Researcher: The sulfur carrier subunit of molybdopterin synthase from Methanobacteriales poses a chemical problem: the site mixes hydrophobic side chains with charged groups and exposed backbone, and a binder must make up for the water it displaces from the polar parts. Our binder is a nanobody, and both chains are numbered sequentially, without an antibody scheme.

The target is: MVNVKFLARFRDITGKRSVSIEHNGSISDLMNTLTEKYGNEFKDALFDKKGNLRDYMKIIVNGEDVESNGGLESNVENNDEVVIFQTIAGG

The starting nanobody is: DVQLVESGGGLVQAGGSLRLSCAASGFTVSTYYDYWGRQAPGKGREWVSGIDSISGKTAYASSVKGRFTISRDNAKNTLYLQMNNLKPEDTALYYCARLTLSGDFKPYWGQGTQVTVSS

Structure prediction before any mutation:
Amino acid sequence: MVNVKFLARFRDITGKRSVSIEHNGSISDLMNTLTEKYGNEFKDALFDKKGNLRDYMKIIVNGEDVESNGGLESNVENNDEVVIFQTIAGG
Amino acid sequence: DVQLVESGGGLVQAGGSLRLSCAASGFTVSTYYDYWGRQAPGKGREWVSGIDSISGKTAYASSVKGRFTISRDNAKNTLYLQMNNLKPEDTALYYCARLTLSGDFKPYWGQGTQVTVSS
């Protein structure tokens, strides 16, 4: 099980502070699973119209920025904690 | 009470340098992600640079890479942004932020410091 924590707009979109997801694969695969689960509003919050992760979006795994540690292709392990947040959006 | 206080902004000519500081106090968490953002007149908010507390690894927006350097002094609990070769386009309100990654999982913001780059 992977624990995903939502901040700010993502709490509003999902109605939750966190969710536990059964997942085996990359962080990119996890993001795709979440966009399928929560719909286009979630997808549009994460990704621009070209499908790239928005510059102000950060994904933190076990306290480390994934951009510094193998990027979105790195795998997520069982019991990992994943935080999704916007770096410059208020609240 | 937690607090982030920016300083070091000011007026500088193009090509010049400034060093911003962000003093953090009152935080009790051991894991966090620190970053700088900016907001220029007539433009949206922009993430500039970040540094994580575990590895100390840094990241930069493409618009500032090679010119700006983020760093942190753990003994002083202070985040820095060294800005070199400043351009008029760097004119903005610069603010620091800390996302706590243990405890309350919450972003905290400073009030910002103005940087104005004249041509």

How do they meet?

Modeller: All structures and binding effects here are computed, not measured. The nanobody's Y33, Y35, L99, L101 and F105 cover target strands carrying L7, I60, V83 and F85. CDR2 lies along the target's G63 to N69, while framework residues R45, W47 and W109 meet its T87 to A89. This design is our baseline until a variant beats it.

Researcher: What does L to I at position 101, in CDR3, do?

Modeller: It comes out behind in the prediction. L101 rests against the target's I60 and G63, whereas the variant has no reliable pose. Isoleucine is similarly hydrophobic but branches closer to the backbone, so shape may matter here.

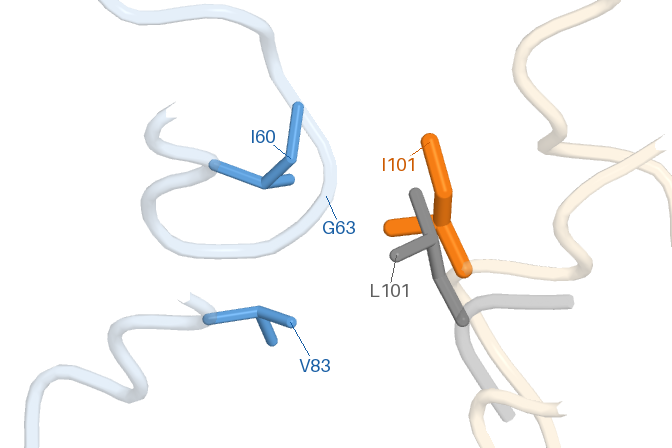
L to I at position 101 near target I60, G63 and V83, with the old side chain gray, the new one orange and target residues blue. These views use one predicted model apiece and draw its polar contacts as dashes; the text goes by what most predictions agree on, which may be fewer bonds.

Researcher: And Y to K at position 33, with L to R at position 99?

Modeller: That variant is less likely to bind, by the model. Y33 in CDR1 touches target I60, D65 and F85 and hydrogen-bonds to D65, while L99 in CDR3 meets target L7 and F85. The new contacts are uncertain. Burying charges against hydrophobic strands is probably costly, but neither substitution can be blamed alone.

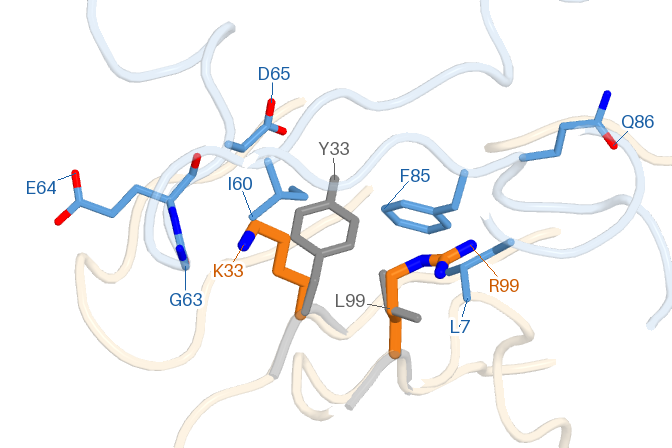
Y to K at position 33 and L to R at position 99, laid onto the baseline pose near target L7, I60, D65 and F85.

Researcher: What about D to Y at position 52, in CDR2?

Modeller: The prediction puts it behind. D52 only grazes the target's G63, E64 and D65, and the tyrosine variant cannot be placed with confidence. The ring may be too bulky beside that loop.

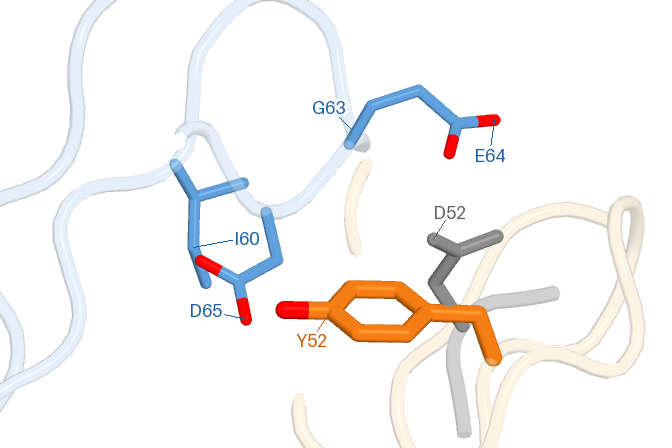
D to Y at position 52, beside target G63, E64 and D65.

Researcher: How does L to R at position 101 fare?

Modeller: By the model, binding becomes less likely. Leucine offers target I60 and G63 a compact, nonpolar surface, which a long, charged arginine presumably matches poorly. No dependable pose is available to confirm that.

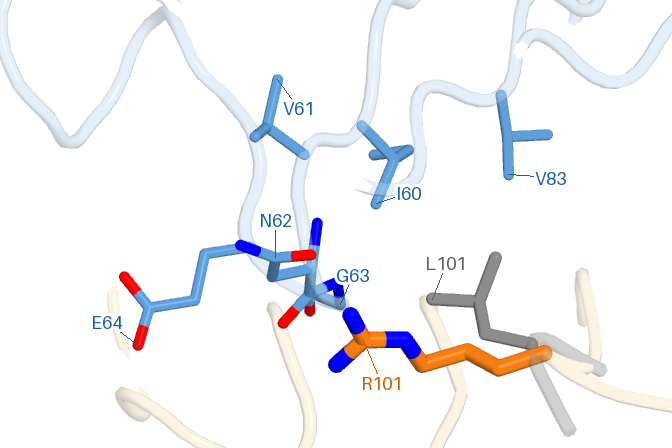
L to R at position 101, laid onto the baseline pose near target I60, G63 and V83.

Researcher: Take I to N at position 54, with L to W at position 99.

Modeller: The pair falls behind in the prediction. I54 in CDR2 lies against target G63 and L99 against target L7 and F85, but where their replacements sit is unresolved. Asparagine may give up nonpolar contact, tryptophan may crowd the strands, or both.

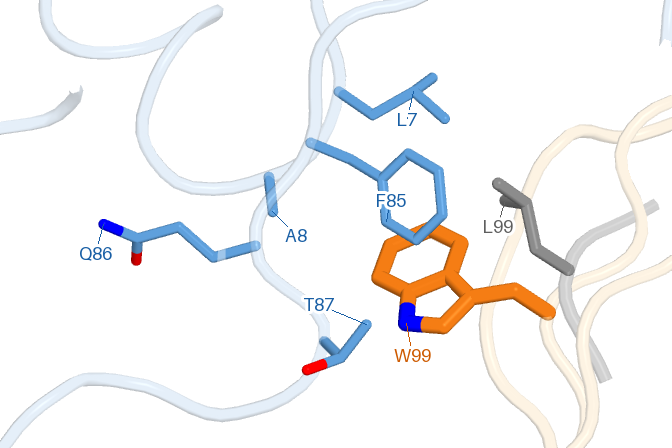
L to W at position 99, near target L7, F85 and T87.

Researcher: What of Y to E at position 33, plus L to F at position 101?

Modeller: The model rates this less likely to bind. Both original residues touch target I60, and the variant finds no convincing pose. Glutamate could repel target D65, and phenylalanine could be too large for leucine's place, though their effects aren't separated.

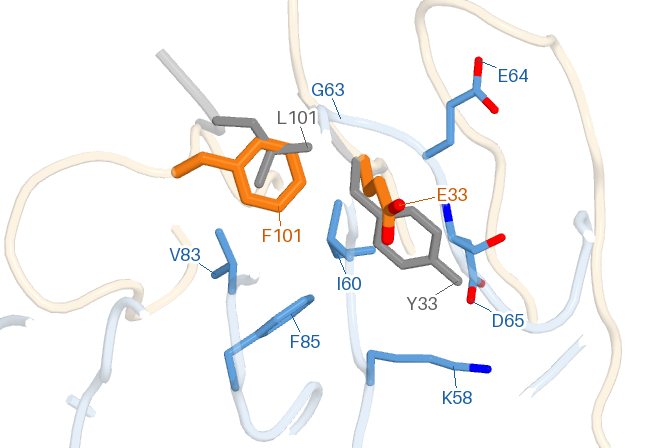
Y to E at position 33 and L to F at position 101, laid onto the baseline pose near target I60, D65 and F85.

Researcher: And T to V at position 58, in CDR2?

Modeller: It comes out about level in the prediction, so T58 stays. Threonine just brushes target S68, while valine hydrogen-bonds to it through the backbone. Such a bond needs no side-chain hydroxyl, which may explain why these similarly shaped residues serve about equally.

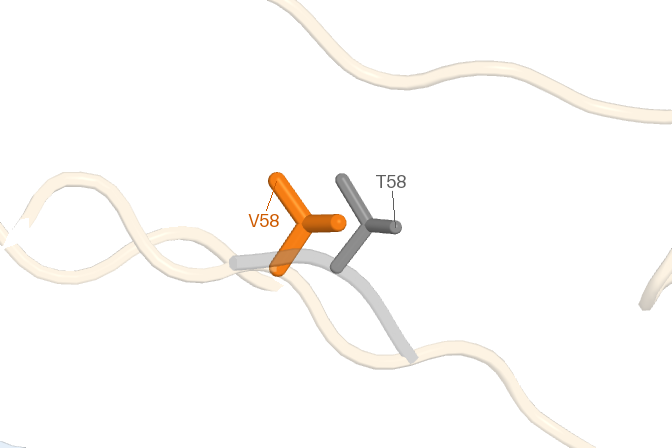
T to V at position 58, with no target residue close enough to draw.

Researcher: How about Y to Q at position 33, with I to N at position 54?

Modeller: That variant trails the baseline in the prediction. Flexible or small amides replace the ring on target I60 and F85 and the hydrocarbon on target G63. Lost nonpolar packing is a plausible cause, but the pose is uncertain and so is each substitution's share.

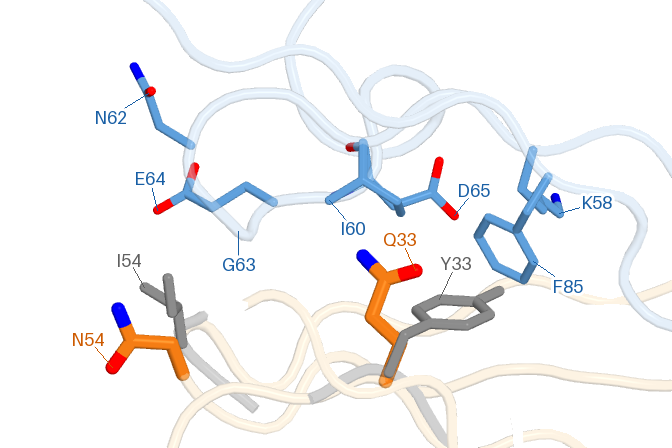
Y to Q at position 33 and I to N at position 54, laid onto the baseline pose near target I60, G63, D65 and F85.

Researcher: What happens with K to P at position 57 and L to P at position 99?

Modeller: Binding is less likely, by the model. K57 in CDR2 leans on target S68 and hydrogen-bonds to N69, and L99 covers target L7 and F85. No trustworthy pose emerges for the variant. Proline cannot donate a hydrogen bond and restricts the backbone, so either loop might be distorted.

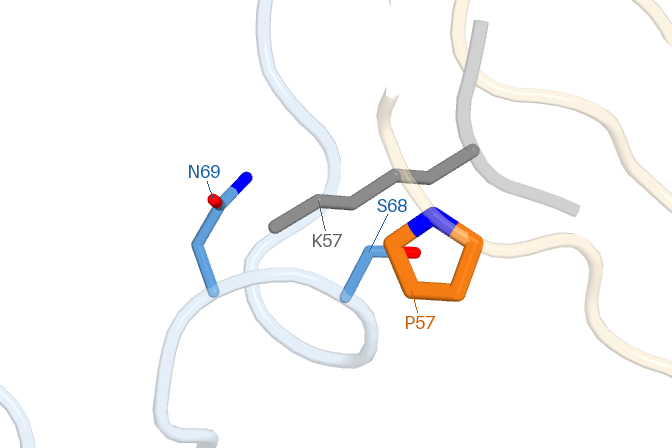
K to P at position 57, laid onto the baseline pose beside target S68 and N69.

Researcher: And Y to S at position 35, in CDR1?

Modeller: It comes out behind in the prediction. Y35 lies against target F85 and T87 and hydrogen-bonds to the backbone of T87. Serine keeps a hydroxyl but is probably too short to reach, although its placement is unresolved.

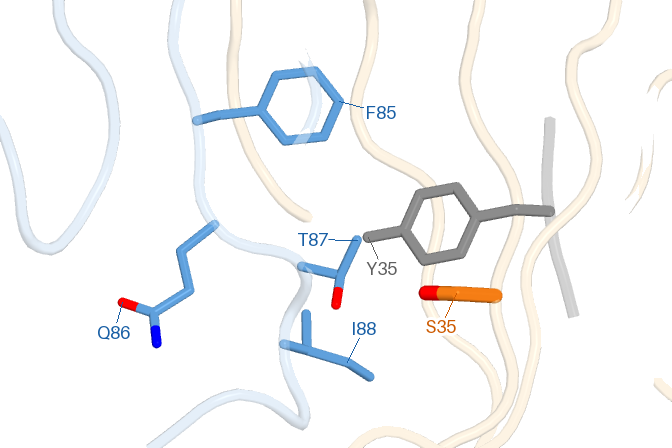
Y to S at position 35, near target F85, T87 and I88.

Researcher: What does Y to L at position 33 do?

Modeller: It makes the nanobody less likely to bind, by the model. Tyrosine's contacts with target I60, D65 and F85 give way to an uncertain pose. Since this substitution comes alone, it suggests that hydrophobicity is not enough here, and that the flat ring, its hydroxyl or both matter.

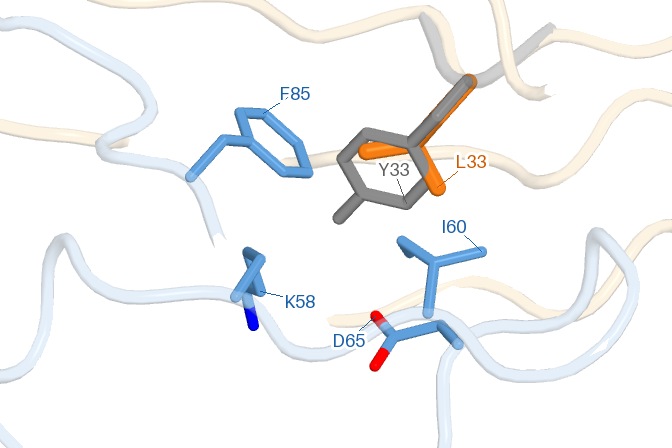
Y to L at position 33, laid onto the baseline pose near target K58, I60, D65 and F85.

Researcher: How does K to R at position 57 compare?

Modeller: It is about as likely to bind, by the model, and the baseline keeps K57. Arginine preserves the contact with target S68 and the hydrogen bond to N69, and adds a bond to the S68 backbone without clear benefit. Either long hydrogen-bond donor seems adequate.

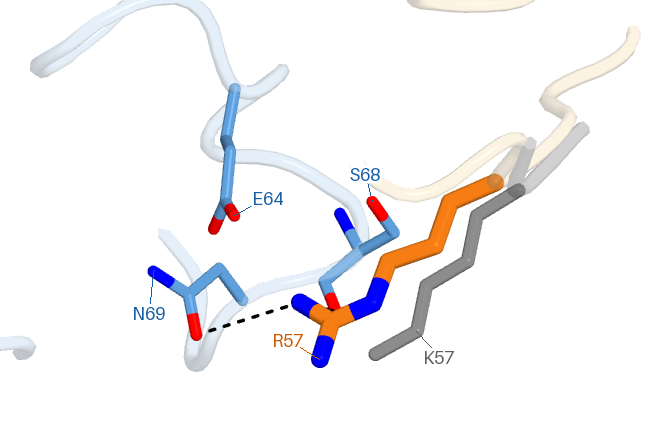
K to R at position 57, beside target E64, S68 and N69.

Researcher: Consider Y to T at position 35, with K to L at position 57.

Modeller: The prediction places this behind the baseline. With no reliable pose, I can only infer why. Threonine probably falls short of target F85 and T87, and leucine's side chain cannot hydrogen-bond to target N69. Either loss could contribute.

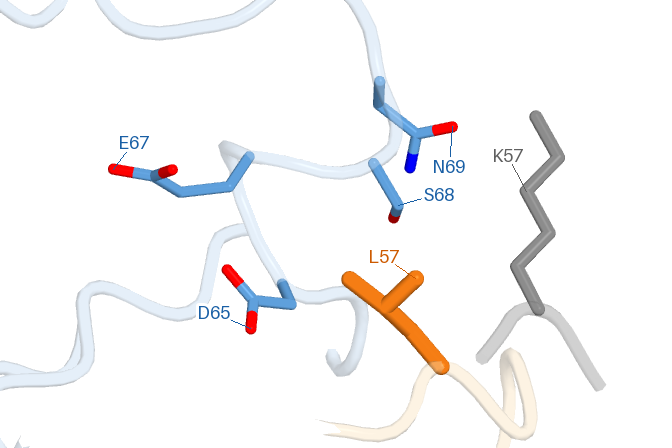
K to L at position 57, near target D65, S68 and N69.

Researcher: What about D to T at position 52?

Modeller: It comes out far ahead in the prediction and becomes the baseline. Where aspartate hardly meets the target loop, threonine sits against target E64 and D65 and hydrogen-bonds to E64. The nanobody's S55 also gains a hydrogen bond to E64. Removing a negative charge beside two acidic residues probably relieves repulsion. Tyrosine removes that charge too, so threonine's small size seems important as well.

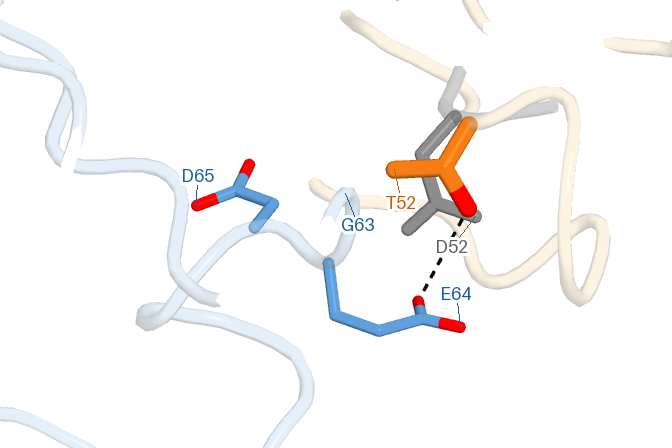
D to T at position 52, beside target G63, E64 and D65.

Researcher: On that baseline, what do Y to F at position 35 and I to F at position 54 do?

Modeller: Together they make binding less likely, by the model. F35 still touches target F85 and T87, but lacks the hydroxyl that bonds to the T87 backbone. The nanobody's Y95 picks up a bond there instead. F54 only skims target E64, whereas I54 rests on both G63 and E64, and the nanobody's T52 loses contact with target D65. The cost could come from either substitution.

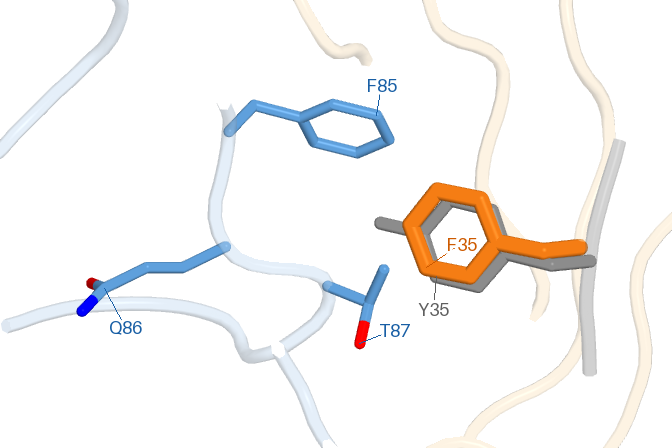
Y to F at position 35, near target F85, Q86 and T87.

Researcher: And Y to Q at position 35?

Modeller: That falls far behind in the prediction. Glutamine touches target I88, giving up tyrosine's packing against F85 and T87 and its backbone hydrogen bond. Elsewhere, the nanobody's Y33 leaves target D65, its R45 leaves target I88, and its T52 loses the bond to target E64. New contacts from nanobody Y95 to target I88 and from L101 to target V83 apparently do not compensate. Y35 may help seat the whole interface.

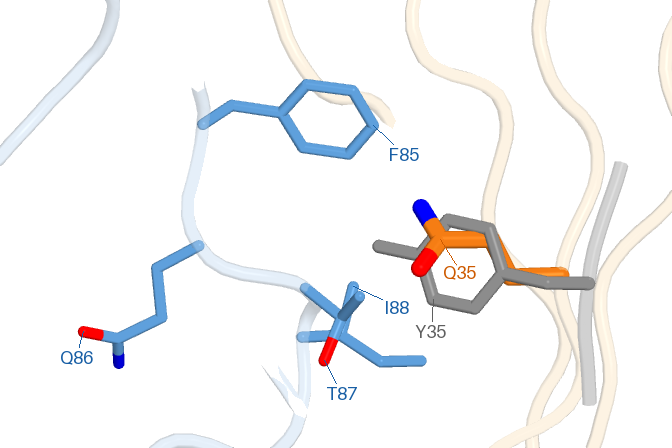
Y to Q at position 35, near target F85, T87 and I88.

Researcher: How about L to V at position 99, with K to E at position 106, both in CDR3?

Modeller: This variant is far more likely to bind, by the model, and both substitutions are kept. K106 has no stable target contact, but E106 forms salt bridges with target R11 and R17. V99 retains target F85 and lets go of L7. The nanobody's W47 gains target D55 and Y56, and its L101 gains target V83, while its Y33 loses target I60 and D65, including the hydrogen bond. Charge pairing is an attractive explanation, but no variant isolates it from the smaller side chain at position 99.

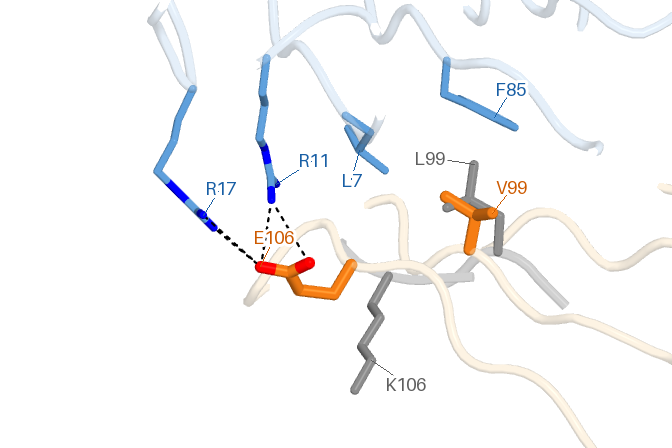
L to V at position 99 and K to E at position 106, near target L7, R11, R17 and F85.

Researcher: Which design ranks highest overall?

Modeller: The one carrying T52, V99 and E106, which comes out far ahead of the start in the prediction and has a confidently modelled interface.

Its sequence is: DVQLVESGGGLVQAGGSLRLSCAASGFTVSTYYDYWGRQAPGKGREWVSGITSISGKTAYASSVKGRFTISRDNAKNTLYLQMNNLKPEDTALYYCARVTLSGDFEPYWGQGTQVTVSS

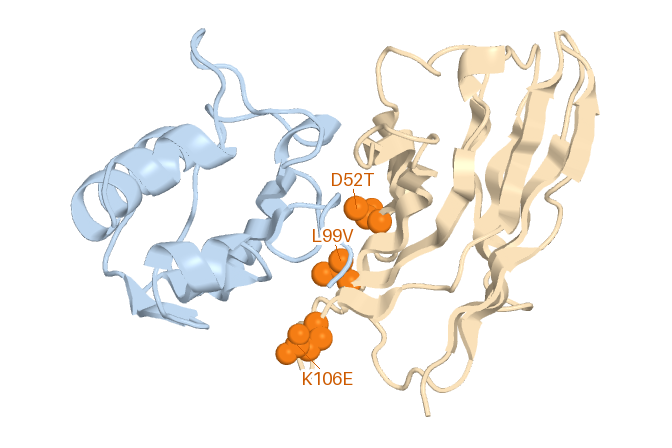
The whole final complex, with the target pale blue, the nanobody pale orange and side chains that differ from the start as orange spheres.

Researcher: So what does this target want from a binder?

Modeller: The predictions favor a closely fitted aromatic and aliphatic center. That means tyrosine at position 35, reaching the target's T87 backbone, and tyrosine at 33, against target K58 and F85, where the ring seems to matter more than the bond to D65. Valine at 99 covers target F85, leucine at 101 meets target I60 and V83, and phenylalanine at 105 lies on target K5, E81 and V83. Framework residues R45, W47 and W109 extend the contact onto the target's loops.

Around that center, they favor a small, neutral, polar residue at 52 near the target's acidic loop, with isoleucine at 54 and serine at 55 meeting target E64. Lysine or arginine at 57 suits target S68 and N69. Glutamate at 106 pairs with target R11 and R17, though its support comes only alongside V99.

They disfavor aspartate or a bulky ring at 52, replacing either tyrosine at 33 or 35, and changing leucine's shape or charge at 101. Arginine, tryptophan and proline at 99 also look best avoided, although each is seen only with a second substitution.